# Substitutions in a minibinder against a Clostridium macro domain protein

The target is a macro domain-containing protein from Clostridium sp.

Target sequence: MTEMDLIMDEYLQEHFVNNPERSFKRYVEHRINDLIMSGEFEHPYNIYKRGNIDRRVHSKLKKVGDRYRPTKAIALAYCIALGLTEEEAEDLLYLAGYHFEDACLNDQIVKCCLEQQVYSASVVNTYIYRFSEVYGMKPTLVGSFPREA

Starting minibinder: DEESEELEEIKAMLKRLDAKVLKLWKIAEEEEDEDDEDEEEGEEEIKELAAFAKEDVKAVKKALAGAGLSSSILQFLKFQIMQLLSMIESYLDN

Predicted complex (target, then binder):
């Protein structure tokens, strides 16, 4: 066993195995529980529908567990569903391996919607659709969508 | 006016459809907490309700296509319908 093998093993024990409990799944589940327990929402359905998050998506989060990594579009949909501030959304995106990019029209539209407390994927997607056309860019809509027509 | 009446009718259809999706969620939530025997019976009930809700989506689409709504209102309602359909289809998938 080389000296680098021993160094790497110790490093991974400290920084990977024994480092952290925060995950995308745990953040989402904690926030949903808070929203229900506060009495703000009666059922998780009313939270998930804000982000257009269907059964397929939230079931995958439950089944995959702490290693769950959604697409950016789904991660943004969760930000909307959970009613996050821009700062809270940065935290959740980070846990999925993303961030808001200044040069990304889609990200700027979602950021603006969060700042204005627009927690509806349908509304957000209307703005994404409209302003992507204005600036000649491909829209990346948030949330779950039906299979082909 | 006639546009306002058509919009209110579509909103009412969407509200009823939303209530059906919530019912699907509640039934599915209860079935996850039961044993295997009750799970199979509940799964058939869920698929039957989802199939009926999917037919309601067709009615909403027809109403929307026949309505003289502004393009911005139309686009918003199209996203609402797509959202509800996505929810319903997730209960019809294996």
């Amino acid at each position: 066993m080389t000296e680098m093998d021993l160094i790497m093993d110790e490093y991974l024990q400290e920084h990977f195995v024994n480092n952290p409990e925060r995950s995308f799944k745990r953040y989402v589940e904690h926030r949903i529980n808070d929203l229900i327990m506060s009495g703000e929402f009666e059922h998780p359905y009313n939270i998930y529908k804000r982000g257009n998050i269907d059964r397929r998506v939230h079931s995958k989060l439950k089944k995959v567990g702490d290693r769950y990594r959604p697409t950016k579009a789904i991660a943004l949909a969760y930000c909307i569903a959970l009613g996050l501030t821009e700062e809270e959304a940065e935290d959740l995106l980070y846990l999925a391996g993303y961030h808001f990019e200044d040069a990304c029209l889609n990200d700027q539209i979602v950021k603006c919607c969060l700042e204005q407390q627009v927690y509806s994927a349908s509304v957000v997607n209307t703005y994404i659709y409209r302003f992507s056309e204005v600036y000649g860019m491909k829209p990346t809509l948030v949330g779950s969508f039906p299979r082909e027509a | 006016d006639e546009e306002s009446e058509e919009l209110e009718e579509i909103k009412a259809m969407l509200k009823r459809l939303d209530a059906k999706v919530l019912k699907l969620w509640k039934i599915a939530e209860e079935e996850e907490d039961e044993d295997d025997e009750d799970e199979e019976e509940g799964e058939e009930e869920i698929k039957e309700l989802a199939a009926f809700a999917k037919e309601d989506v067709k009615a909403v689409k027809k109403a929307l296509a026949g309505a003289g709504l502004s393009s911005s209102i139309l686009q918003f309602l199209k996203f609402q319908i797509m959202q509800l359909l996505s929810m319903i289809e997730s209960y019809l998938d294996n």

All structures here, and every verdict on whether a change helps, harms or preserves binding, are computed rather than measured.

## Candidate 1

Here's what V21->A, L22->V, Q75->F and D93->W do to this binder: they sharply lower predicted affinity. In the parent, V21 and L22 lie against target Y45, Q75 meets target Y129, and D93 pairs with target R56 and R147. The candidate cannot be placed reliably, so smaller hydrophobes and the lost charge are only suspects.

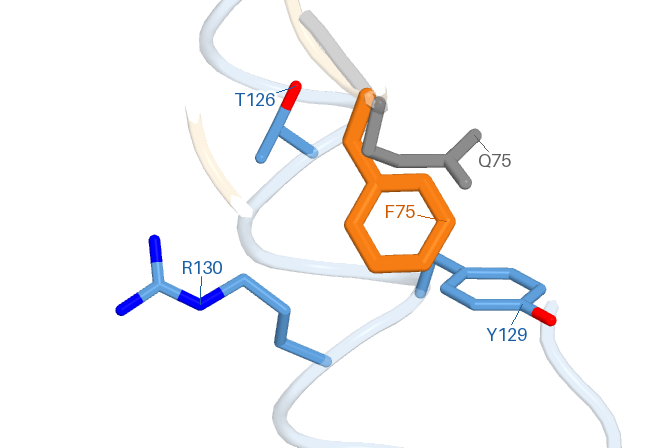
Q75->F, with the old side chain gray, the new one orange, and target T126, Y129 and R130 blue. Here and below, any dashes link polar atoms that lie close in one sampled model; the text follows the consensus of the predictions, so the two can differ.

## Candidate 2

Introducing L22->M and F79->L disfavors predicted binding. M22 still touches target H43 and Y45. L79 keeps target N125, T126 and Y129 but loses S122 and L141, suggesting that leucine underfills the ring's site, though neither substitution is tested alone.

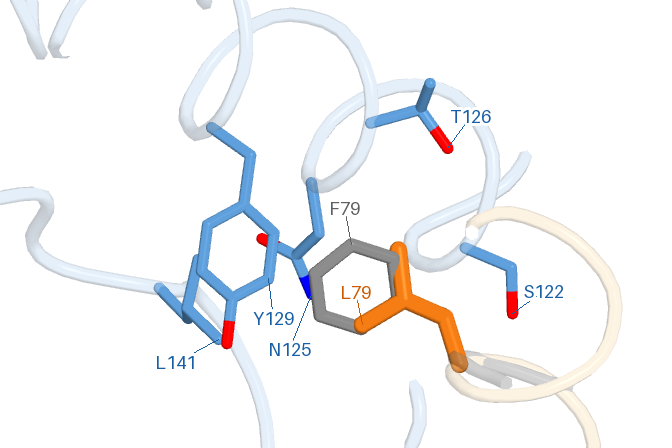
F79->L among target S122, N125, T126, Y129 and L141.

## Candidate 3

For the V21->I, L22->E, K26->D and Q80->W variant, predicted affinity falls steeply, and no dependable complex emerges. Two acids replace side chains that rested on target H43, and a bulky indole replaces an amide hydrogen-bonded to target S122. Either change could be costly.

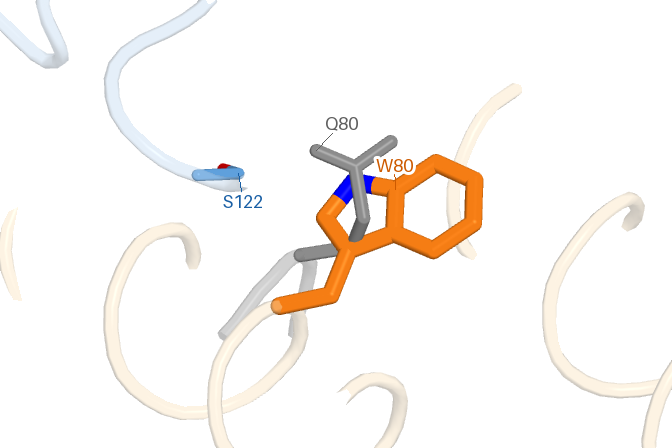
Q80->W beside target S122.

## Candidate 4

Owing to Q75->L and Q80->E, the modelled complex strengthens, and this becomes the parent. Where Q75 met only target Y129, L75 also reaches T126 and R130, plausibly burying more nonpolar surface along that helix. E80 preserves the hydrogen bond to target S122, although binder Q83 loses its own. Binder F79 gains contact with target F145.

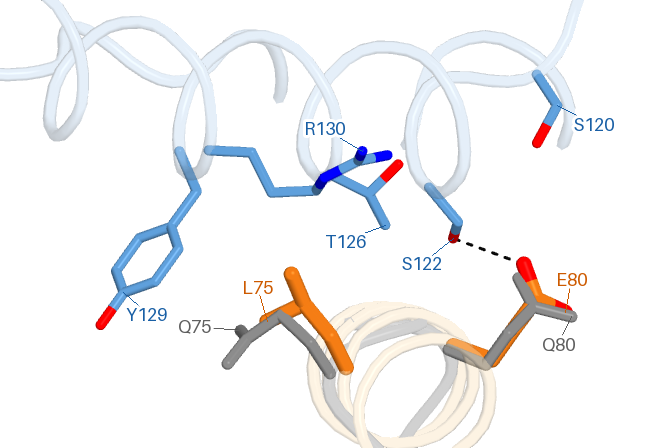
Q75->L and Q80->E with target S122, T126, Y129 and R130.

## Candidate 5

A28->M and D93->E leave predicted affinity about unchanged, so the parent stays. M28 reaches target R55, and E93 forms salt bridges with target R56 and R147. Neither position has a steady contact in the parent, but D93 made those same bridges in the starting model, so they may offer little that is new.

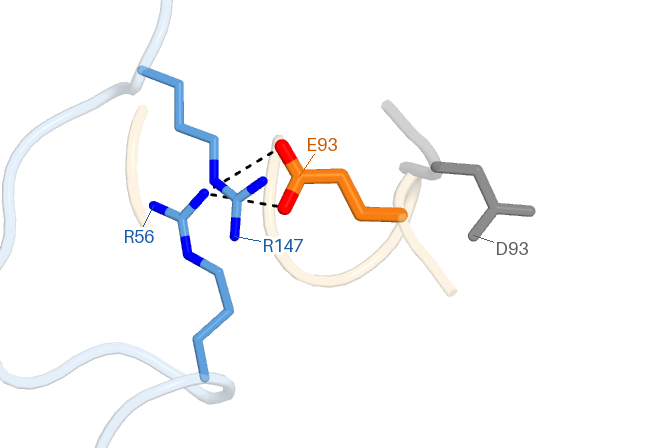
D93->E near target R56 and R147.

## Candidate 6

The pair D38->K and L84->Q has an essentially neutral influence on predicted binding and is not kept. Binder position 38, on helix 2, makes no lasting target contact with either charge. L84 only grazes target Y45, and Q84 grazes Y45 and K49, so both positions appear peripheral.

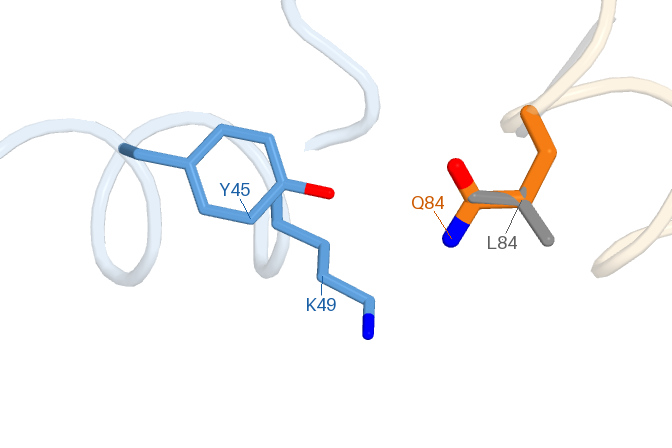
L84->Q near target Y45 and K49.

## Candidate 7

With F76->T and S90->A, expected affinity falls relative to the parent. T76 trades the ring's packing against target S122 and V123 for a hydrogen bond to T126, while binder E80 loses its bond to target S122. A90 stays against target D54, R55 and R56 but lacks a backbone hydrogen bond to R55. In this setting, the losses seem to outweigh the gain.

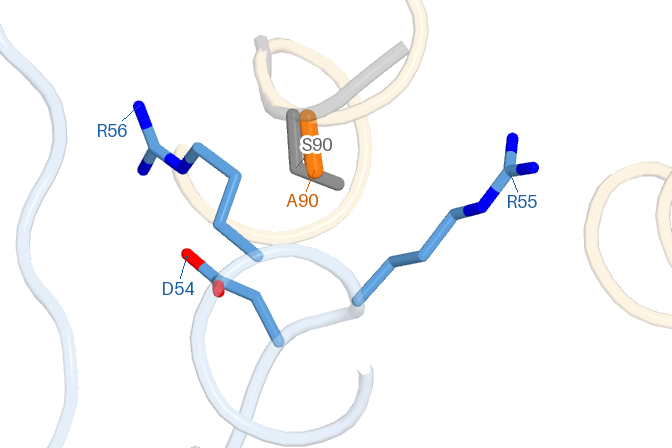
S90->A beside target D54, R55 and R56.

## Candidate 8

Owing to E32->Y, E80->P, Q83->W and M87->I, the complex is predicted to weaken greatly, and its geometry becomes uncertain. The parent's E32 pairs with target K62, while its E80 and Q83 hydrogen-bond to target S122 and the K49 backbone, respectively. All three side chains go, and proline may also distort binder helix 3.

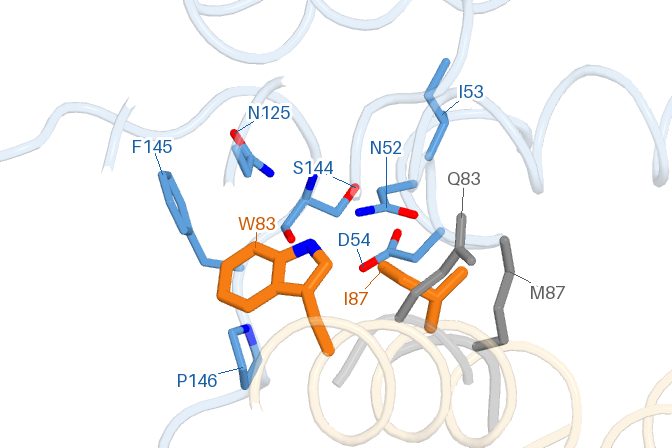
Q83->W and M87->I with target N52, I53, D54, N125 and F145.

## Candidate 9

Together, E32->D and M87->Q raise predicted affinity, and both carry forward. Q87 retains methionine's contacts with target Y45 and D54 and adds a hydrogen bond to the I53 backbone. An amide suits a loop with available peptide groups, which may explain the gain. There are losses too: the shorter D32 gives up target K62, and binder Q83 and S86 lose bonds to the target backbone.

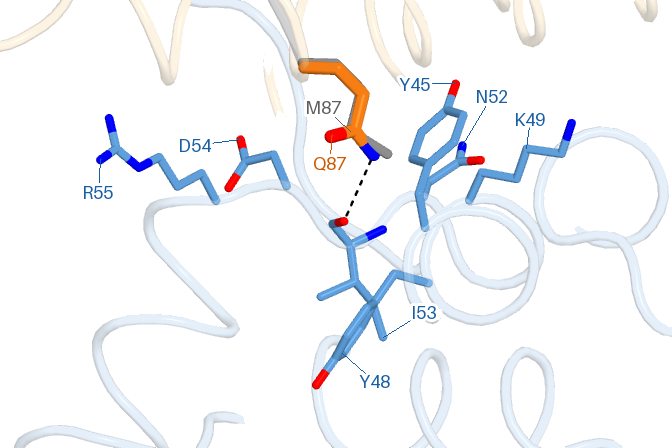
M87->Q among target Y45, N52, I53, D54 and R55.

## Candidate 10

Combining D18->A, L22->V, F76->A and S86->T strongly disfavors predicted binding, leaving no trustworthy docked model. Alanine cannot reproduce D18's hydrogen bond to target Y45 or its salt bridge to K49, and it offers target S122 and V123 much less surface than F76. The two β-branched residues may also suit their helices poorly.

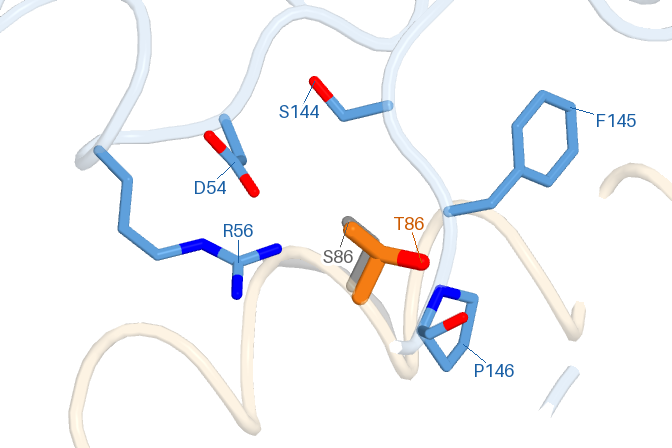
S86->T with target D54, R56, S144, F145 and P146.

## Candidate 11

For A28->V, E29->K, Q87->E and E89->Q, computed affinity drops far below the parent's. The binding mode is unresolved, but E87 is a reasonable suspect: its carboxylate cannot donate a hydrogen bond to the target I53 backbone and would sit near target D54. Any relief from neutralizing binder E89, close to target E148, fails to rescue the set.

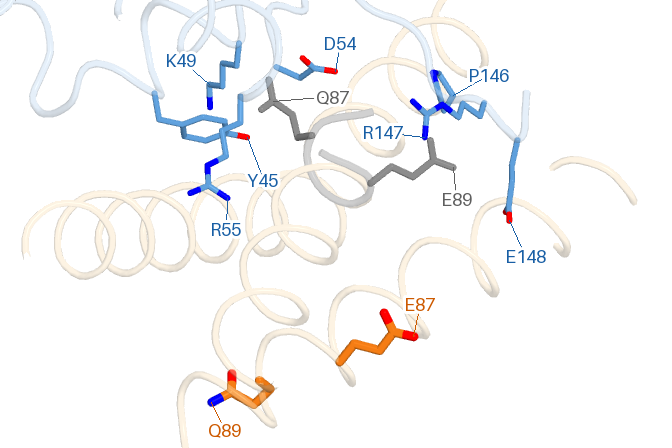
Q87->E and E89->Q laid onto the parent's pose, with target Y45, D54, R55, P146, R147 and E148.

## Candidate 12

Through E29->D, F76->T, S90->A and Y91->I, the modelled complex strengthens, giving a new parent. The binder gathers around target R55: D29 and D32 form salt bridges to it, W25 and A28 gain contact, and A90 and I91 remain against it. T76 hydrogen-bonds to target T126, this time keeping contact with S122 and V123.

F76->T and S90->A were unfavorable in candidate 7, so context evidently matters. The new environment of target R55 may compensate for them, but no single substitution can take the credit.

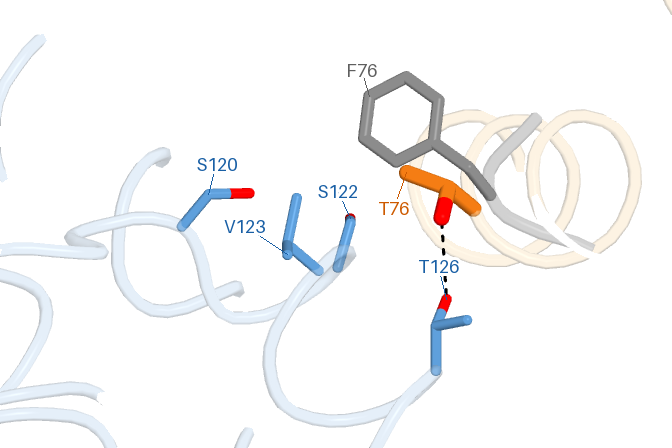
F76->T with target S120, S122, V123 and T126.

## Candidate 13

Here's what D18->W and Q83->K do: they greatly lower predicted affinity. W18 merely leans on target K49, giving up the salt bridge there and the hydrogen bond to Y45. Binder L22, W25 and K26 all lose target H43, suggesting that helix 1 shifts. K83 gains a bond to the target K49 backbone, apparently too little to compensate.

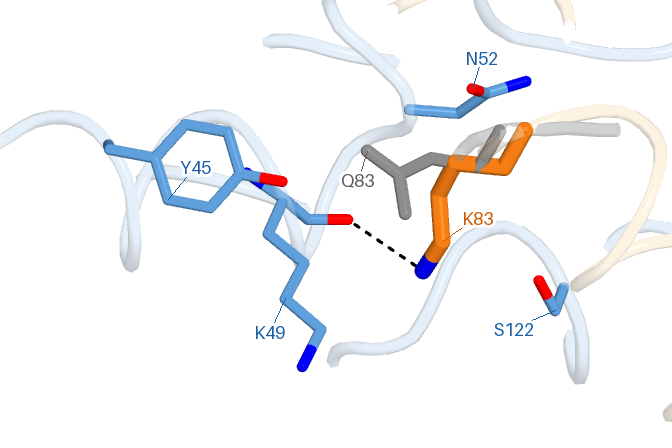
Q83->K among target Y45, K49, N52 and S122.

## Candidate 14

Placing L22->P and L85->E in the interface disfavors predicted binding. Both keep their target neighbors, H43 and Y45 for P22 and P146 for E85. However, binder W25 loses target H43 and H58, and binder K26 also leaves H43, consistent with proline disturbing helix 1. A carboxylate is probably also a poorer partner than leucine for target P146.

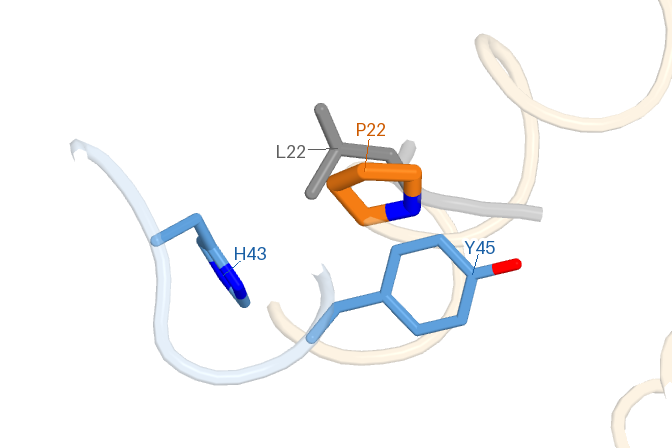
L22->P beside target H43 and Y45.

## Candidate 15

For the W25->Y, K54->R, L75->D and E89->T variant, predicted affinity falls. The smaller Y25 ring misses target D54 and H58, and R54 loses the salt bridge to target E148. D75 only brushes the helix that leucine covered, and T89 lets go of target P146, R147 and E148. Any of these losses could contribute.

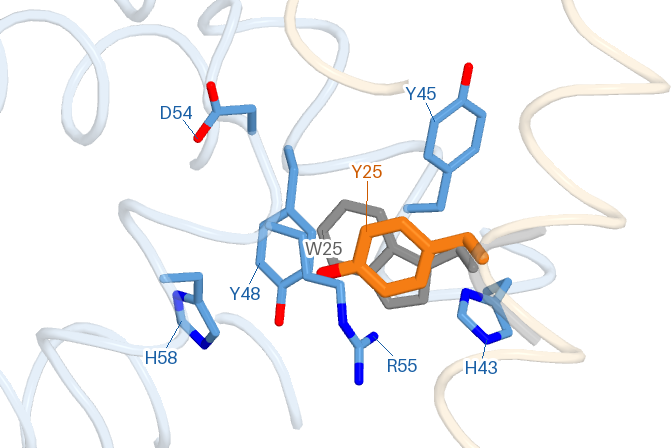
W25->Y among target H43, Y45, Y48, D54, R55 and H58.

## Candidate 16

Owing to L22->F, K54->R, L75->A and S86->T, the complex is expected to weaken severely. F22 keeps leucine's partners, but R54 again misses target E148, and A75 loses target Y129 and scarcely reaches T126. T86 touches target D54 without serine's hydrogen bond, perhaps because its methyl group reorients the hydroxyl.

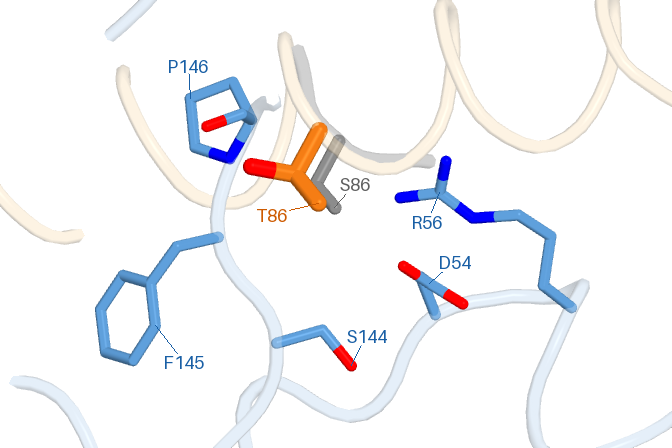
S86->T beside target D54, R56, S144, F145 and P146.

## What the target wants from a binder

Candidate 12 is the best overall, with predicted binding far better than the starting design's and a confidently modelled interface. It carries E29->D, E32->D, Q75->L, F76->T, Q80->E, M87->Q, S90->A and Y91->I.

Final sequence: DEESEELEEIKAMLKRLDAKVLKLWKIADEEDDEDDEDEEEGEEEIKELAAFAKEDVKAVKKALAGAGLSSSILLTLKFEIMQLLSQIEAILDN

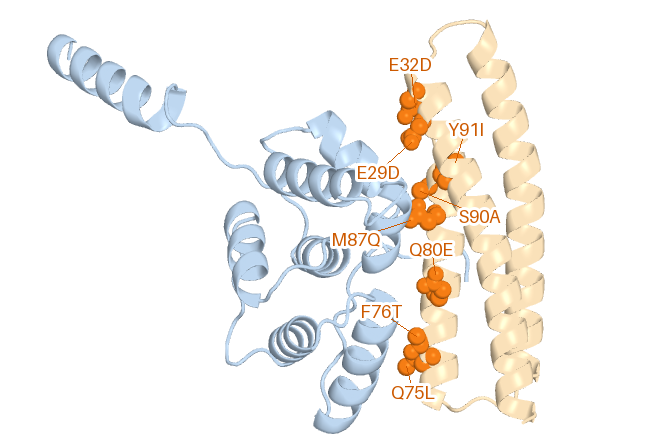
The final complex, with the target pale blue, the binder pale orange, and side chains that differ from the start as orange spheres.

On binder helix 1, the predictions favor a hydrophobic patch flanked by acids. V21, L22 and the large W25 ring cover target Y45 and its neighbors. At one end, D18 engages target Y45 and K49, and at the other, D29 and D32 pair with target R55. On helix 2, lysine at 54 reaches target E148 where arginine does not.

On helix 3, they favor hydrophobic L75 and aromatic F79 against the target helix around T126, with nonpolar M82 and L85 against target P146. Polar residues supply the hydrogen bonds: T76 to target T126, E80 to target S122, S86 to target D54, and Q87 and E89 to target loop backbones. D93 complements target R56 and R147. T76 and A90 are favored only in the company of the other final substitutions.

The predictions argue against proline in the contact helices, smaller side chains at binder 25 and 79, alanine or aspartate at 75, threonine at 86, and tryptophan in place of polar residues at 18, 80, 83 or 93. Every candidate changes several residues at once, so each of these preferences is an inference from combinations.